The target is a DUF5616 domain-containing protein from Bacillota.

Target sequence: MLPLEIAKNGCMHIDGFNLIITFEVALSGSPLILGNDGVIRDLAGLRGTYKPIDKTDIALQLIGNKLNQLEVPEVIFFLDAPVSNSGILKSKITNLEDTWKIPLNVELVSNPDSILSKMERVVTSDSIILDECKSWFNLSRKIIEENINNPWIISFKNMH

Starting minibinder sequence: MLKKIIEALLKAIKDYGPDDPDWPERIKEGLEKNTDGVVEEAEVFQDKNNPKRVEIVIRLRKEQ

Co-folded model of the target and the binder:
Amino acid sequence: MLPLEIAKNGCMHIDGFNLIITFEVALSGSPLILGNDGVIRDLAGLRGTYKPIDKTDIALQLIGNKLNQLEVPEVIFFLDAPVSNSGILKSKITNLEDTWKIPLNVELVSNPDSILSKMERVVTSDSIILDECKSWFNLSRKIIEENINNPWIISFKNMH
Amino acid sequence: MLKKIIEALLKAIKDYGPDDPDWPERIKEGLEKNTDGVVEEAEVFQDKNNPKRVEIVIRLRKEQ
């Protein structure tokens, strides 16, 4: 896990649906899981279908504000092309480049997990990607802690 | 194993929230009874000052 102080040093590679859905769940007041790795995950993160909800634009605003605060120089979003409404989400994010003032690409790909698992400076809550990628930022937890008032957090601990 | 734990947790909290006084027992029962033996024992601790902060302490079946 990379410290956020070095987020300014290069391109950030974002698991787009994973990150945005996590914030939509958090904004809805639904329960979140805090893992032993320090990563916050939505409880229903096994959903395979993206549906636009009224919180998508708010989620993107929170992401953009944080990327600017961290002075991230370039961002690439990876979206799973077969997911319903992936083109709508790509368009929403692409239209934010002028607002964010950050070089921004959105790539529709057939398997984001296999791509991100080989990259550095990754943003995701997917445990398989986090185990396999070269390096990652815990961006979602930082944004949630700073912007969500009293989120519903469930944590797990082993009994000995 | 994690998938079974998540599914049992979701089932247990479907109709109830942290303001329900029986909520901790519902989570405990869901984890102990509905994970196909993956969770052998669970204890649920809800912060008295913030019911939205919950710690679940579990003992897992030893892996094959």

All structures and effects on binding described here are inferred by computation; none has been measured.

The first mutant carries I13V, I56Q and R59M in the binder. I13, in the first helix, touches target P31. On the second strand, I56 rests against target I154 and F156 and forms backbone hydrogen bonds with S155 and K157, while R59 meets target M159. Together the mutations are predicted to diminish binding greatly, and no reliable complex emerges. Polar glutamine may suit the hydrophobic surroundings of position 56 poorly, though its effect is not isolated.

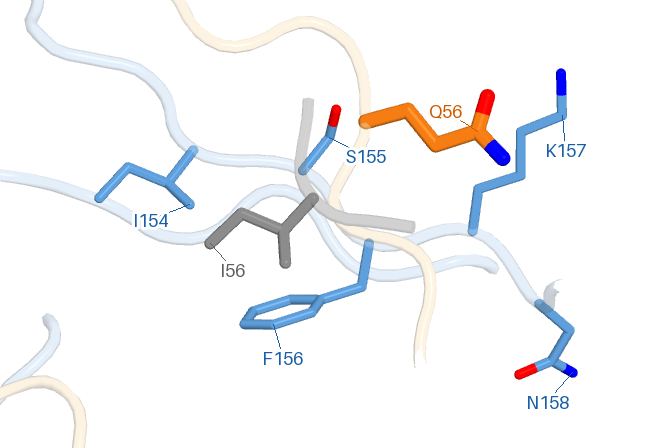
I56Q overlaid on the starting pose near target I154 to N158, with the old side chain gray, the new one orange and target residues blue. Each close-up shows one of several predicted models, with close polar atoms joined by dashes; the text goes by what most predictions agree on, which may be fewer bonds.

L10A shortens a first-helix leucine that contacts target L43. The modelled interaction is essentially unchanged, so the starting sequence remains the working design. Alanine only grazes target L46, while binder W23 gains contact with target I154. The leucine's bulk appears dispensable.

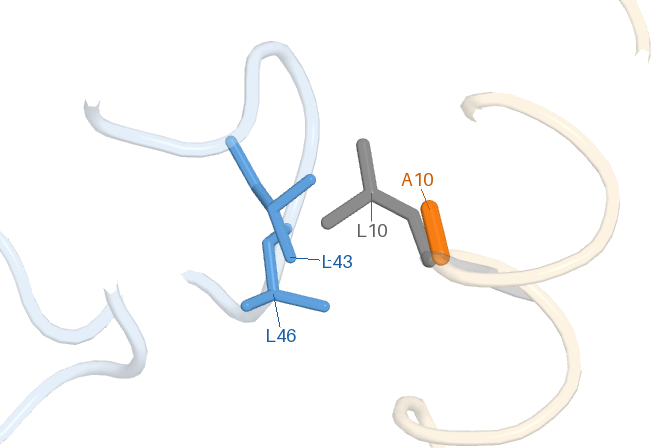
L10A beside target L43 and L46.

The neighbouring binder residue, L9, lies against target I154 and F156, and L9F makes it aromatic. The predicted effect is neutral. Phenylalanine keeps those partners and reaches target P31, but binder I58 loses target F156, so gain and loss may cancel.

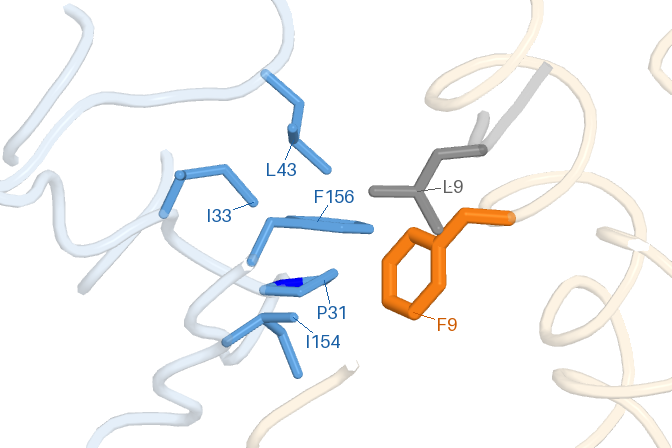
L9F among target P31, I33, L43, I154 and F156.

W23V, K52M and I56W are tried together. Binder W23, in the second helix, and K52, in a loop, both touch target W152; K52 also bonds to the backbone of target I153, and I56 contacts target I154 and F156. This mutant is far inferior by the score and has no dependable pose. Tryptophan may crowd position 56, or valine may leave a hollow at 23.

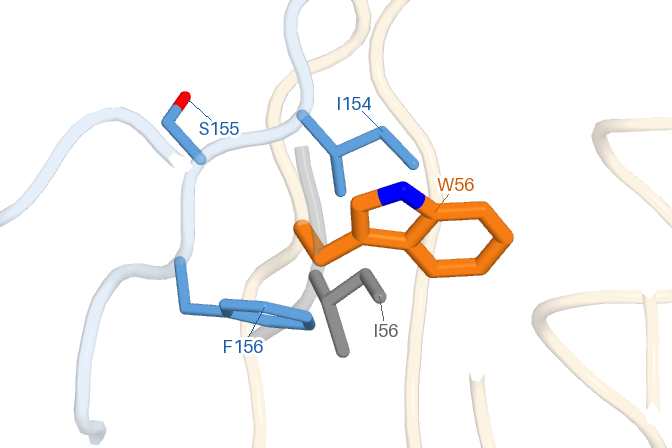
I56W with target I154, S155 and F156.

Another mutant combines I13L, P18R and R53E. Binder I13 touches target P31, loop residue P18 touches target W152, and R53, on the second strand, contacts target I153 and hydrogen-bonds to the backbone of P151. The modelled interaction gets much weaker, leaving the binder's placement uncertain. Glutamate cannot donate a hydrogen bond as arginine does, and losing proline may loosen the loop, but neither explanation is tested separately.

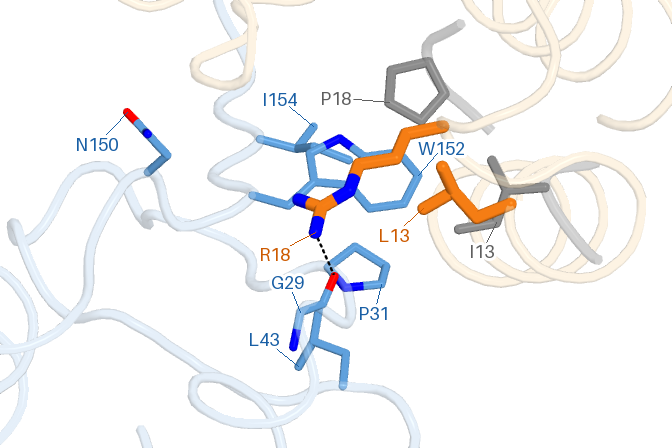
I13L and P18R near target P31, L43, W152 and I154.

Next come I13T, F45H and E55L. Binder I13 contacts target P31, F45 on the first strand has no persistent partner, and E55 on the second lies against target K157. The combination is predicted to boost binding and becomes the working design. T13 touches target W152 as well as P31, L55 shifts to target S155 and F156, and H45 stays out of the interface. Added nonpolar contact around the target's aromatic residues may explain the gain, which belongs to the set as a whole.

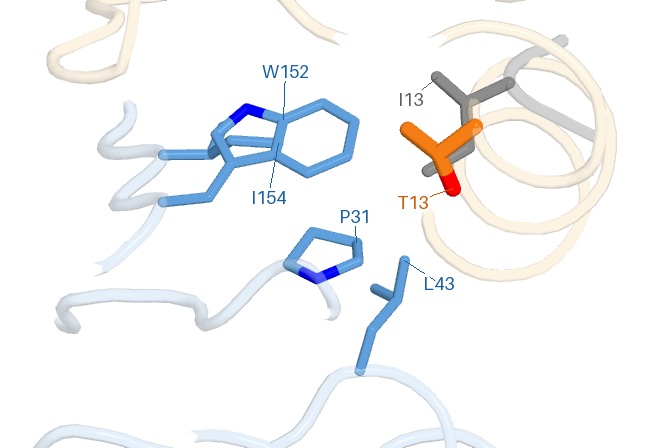
I13T with target P31, L43, W152 and I154.

I6W, K52T and R59V are made on this new background. Binder I6, in the first helix, meets target L43 and L46, K52 runs along target N150, P151 and W152, and R59 touches target M159. The predicted effect is strongly negative, with no credible arrangement of the chains. Tryptophan may be too large at 6, or the shorter side chains may not reach their partners.

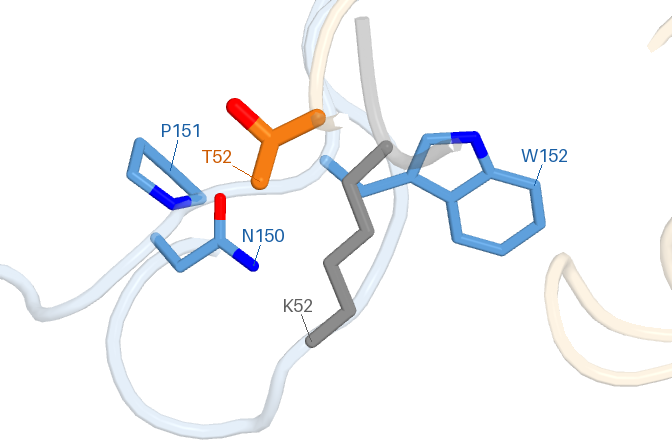
K52T overlaid on the working design's pose beside target N150, P151 and W152.

L9P places proline in the binder's first helix, where leucine now contacts target L43 and F156. This single mutation is predicted to diminish binding sharply. The binder adopts a different pose, and P9 makes no lasting target contact. Since phenylalanine is tolerated here, the likely cause is that proline disrupts the helix and removes a large hydrophobic side chain.

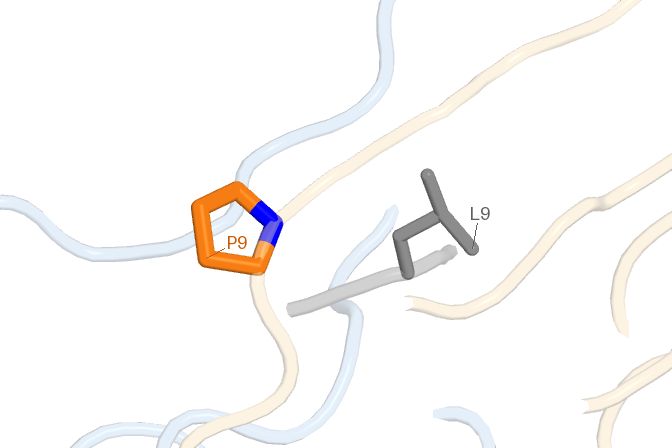
L9P, with the earlier binder overlaid on the mutant's model.

L10S, A42N and R59L follow. Binder L10 contacts target L43, A44 and R47; A42, on the first strand, brushes target M159, which R59 also touches. The mutant is much inferior by the score, and its docking is unresolved. Because alanine suffices at 10, lost bulk is an unlikely explanation; serine's polarity or either strand mutation could be responsible.

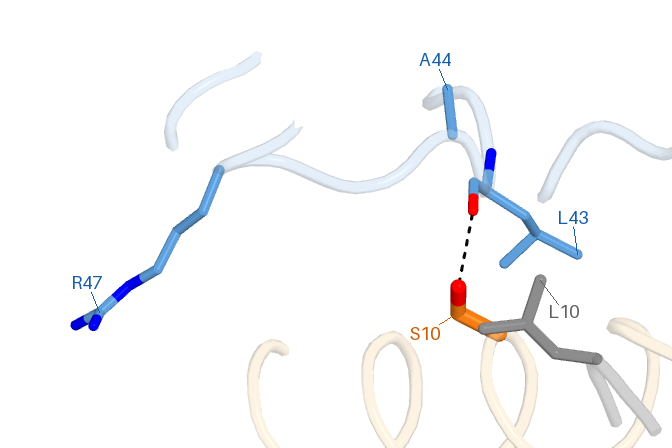
L10S near target L43, A44 and R47.

I58L alters a second-strand residue that touches target F156 and forms backbone hydrogen bonds with K157 and M159. Predicted binding holds level, and the mutation is not retained. Leucine preserves all these contacts, as might be expected of an equally sized hydrophobic side chain.

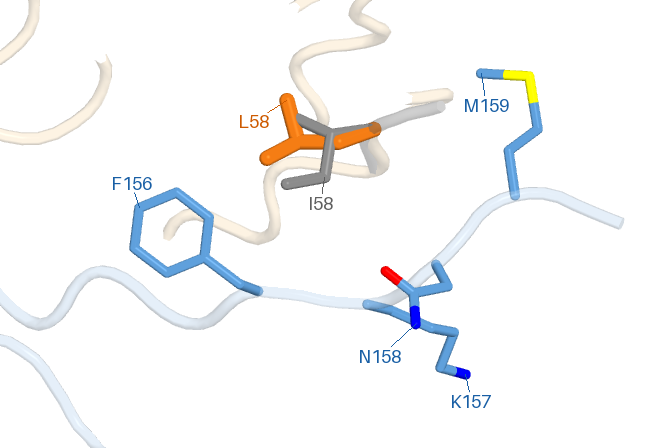
I58L alongside target F156, K157, N158 and M159.

A42I, E43I and V57E change binder strand residues around target M159, which E43 and V57 contact and A42 only skims. The modelled interaction gets weaker. I42 has no stable partner, I43 keeps target M159, E57 touches target K157 and M159, and binder R53 gains a hydrogen bond to target N150. These contacts do not explain the decline, although valine generally favors strands more than glutamate does.

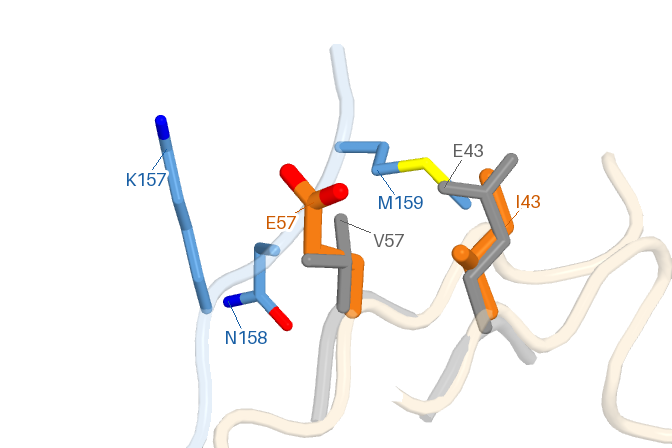
V57E and E43I near target K157, N158 and M159.

I6L, L10F and K52M act where binder I6 meets target L43 and L46, L10 meets target L43, A44 and R47, and K52 spans target N150 to W152. The mutant is comparable by the score and is not adopted. L6 and M52 keep their predecessors' contacts, F10 loses target A44, and binder L9 gains target I154. Position 52 seems to need a long side chain more than a charge.

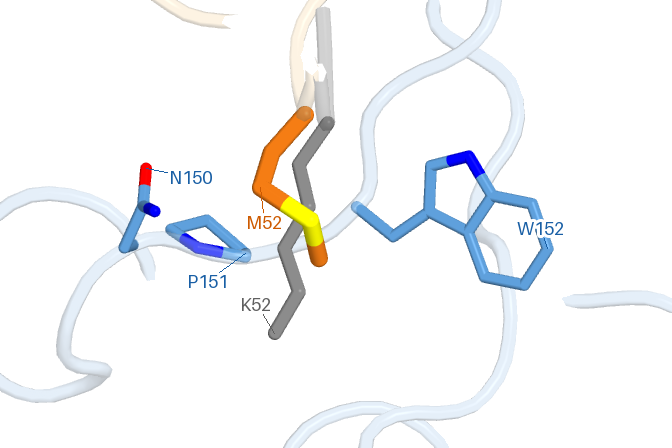
K52M with target N150, P151 and W152.

W23F substitutes a smaller aromatic ring in the binder's second helix, where tryptophan leans on target W152. The predicted effect is strongly positive, and this mutant becomes the working design. F23 still touches target W152, and binder R53 gains a hydrogen bond to target N150. That bond also appears in the preceding strand mutant with weaker predicted binding, so it is unlikely to be the whole reason. The compact ring may let the binder settle more comfortably against W152.

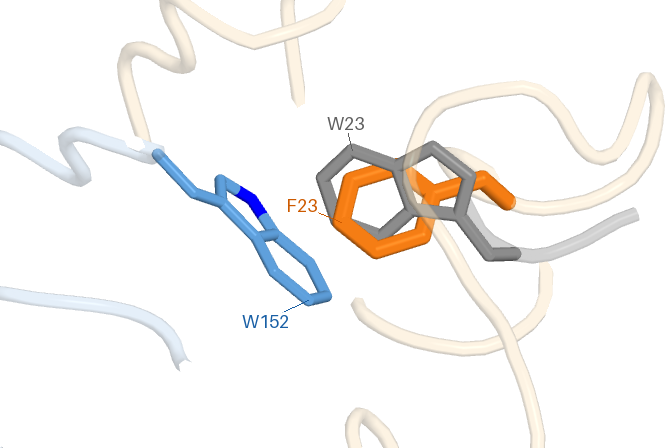
W23F beside target W152.

I6L and I58L return, accompanied by E7K. Binder I6 touches target L43 and L46, E7 grazes target L46, and I58 contacts target F156 while pairing with the target backbone. The modelled interaction gets stronger, and all three mutations enter the working design. L6 now also reaches target I33 and F156, while K7 and L58 keep the old contacts; binder L9 loses target L43, and L55 loses target S155. The wider reach of L6 may help, but both leucine mutations appeared earlier in neutral mutants, so E7K or the new background may matter too.

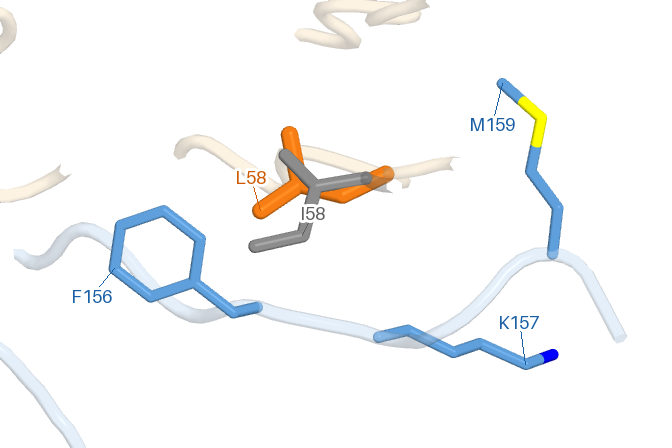
I58L with target F156, K157 and M159.

L10A is then combined with N34D and K52R. Binder L10 contacts target L43, L46 and R47, N34 in the second helix has no regular partner, and K52 lies along target N150 to W152. No appreciable change in binding is predicted. A10 keeps leucine's partners, D34 remains uninvolved, and R52 loses target P151. Binder T13 and K14 gain hydrogen bonds to target R47, and L9 regains target L43, but L6 loses target L46. These exchanges may balance.

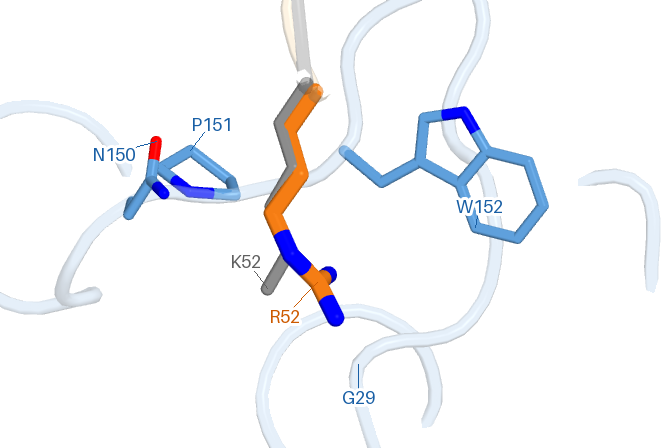
K52R near target G29, N150, P151 and W152.

In another mutant, L10A joins the loop mutations Y16N and E63P. Binder L10 meets target L43, L46 and R47, Y16 brushes target W152, and E63 has no sustained contact. By the score it matches the working design, which is kept. The new residues reproduce the old contacts, while binder L9 gains target L43 and the T13 backbone bonds to target R47. Both loop positions appear peripheral.

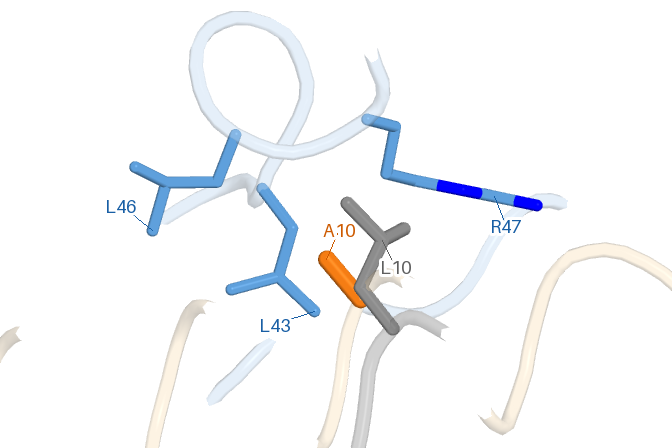
L10A with target L43, L46 and R47.

G17K adds a side chain to a binder loop residue that scarcely reaches target W152. The modelled interaction stays about as strong, and the mutation is left behind. Lysine makes fuller contact with target W152 and binder L55 regains target S155, but L6 loses target I33, possibly offsetting both.

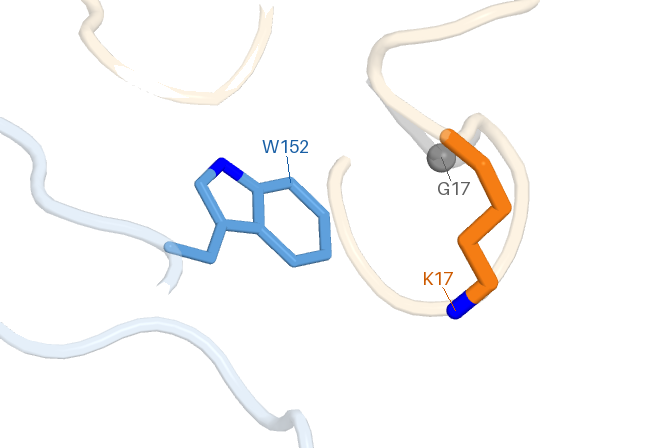
G17K beside target W152.

L10K, L55I and R59V replace binder residues that contact, respectively, the target's L43 to R47 region, F156 and M159. They are predicted to diminish binding severely, and no trustworthy pose results. Lysine may be unwelcome beside the target's leucines and positively charged R47. However, every mutant lacking R59 has fared this poorly, always with other mutations present, so the cause remains open.

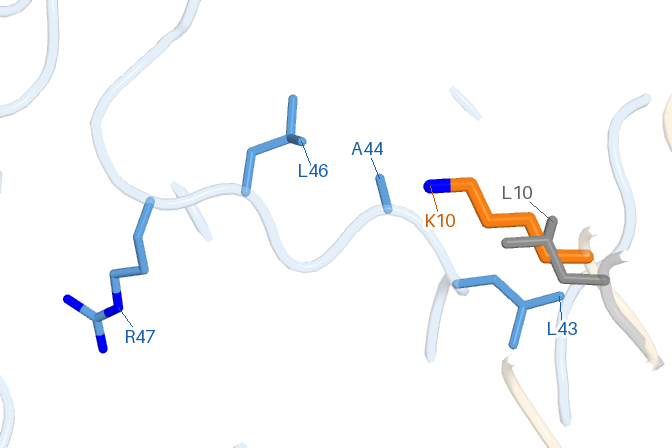
L10K near target L43, A44, L46 and R47.

The best design overall carries I6L, E7K, I13T, W23F, F45H, E55L and I58L. It is far superior to the start by the score, and its interface is predicted with confidence.

Final sequence: MLKKILKALLKATKDYGPDDPDFPERIKEGLEKNTDGVVEEAEVHQDKNNPKRVLIVLRLRKEQ

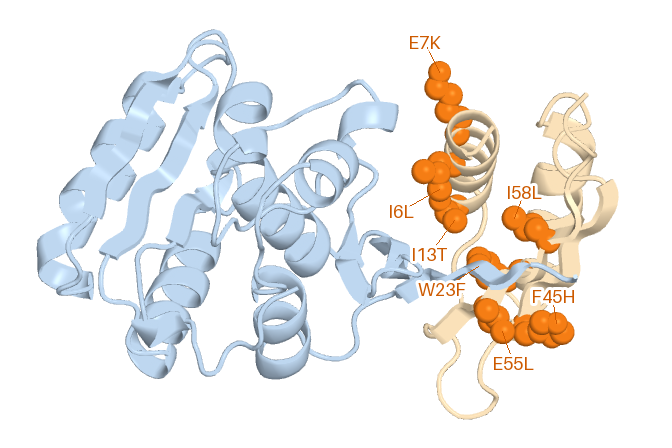
The final complex, with the target pale blue, the binder pale orange and side chains that differ from the start shown as orange spheres.

Against this target, the predictions favor a binder whose residues 52 to 58 pair through backbone hydrogen bonds with the target strand from I153 to M159. Hydrophobic binder residues V54, L55, I56 and L58 cover target I154 and F156. The first helix extends this surface with I5, L6 and L9, and L6 also reaches target I33, L43 and L46. Around target W152, the clearest preference is phenylalanine over tryptophan at binder position 23, supported by T13, P18 and a long side chain at 52, with R53 bonding to target N150 and P151. Binder position 10 accepts nonpolar residues from alanine to phenylalanine.

The predictions argue most directly against proline at binder position 9. More tentatively, because the evidence comes from combined mutations, they disfavor glutamine or tryptophan at 56, tryptophan at 6, serine or lysine at 10, glutamate at 53 or 57, and replacement of R59.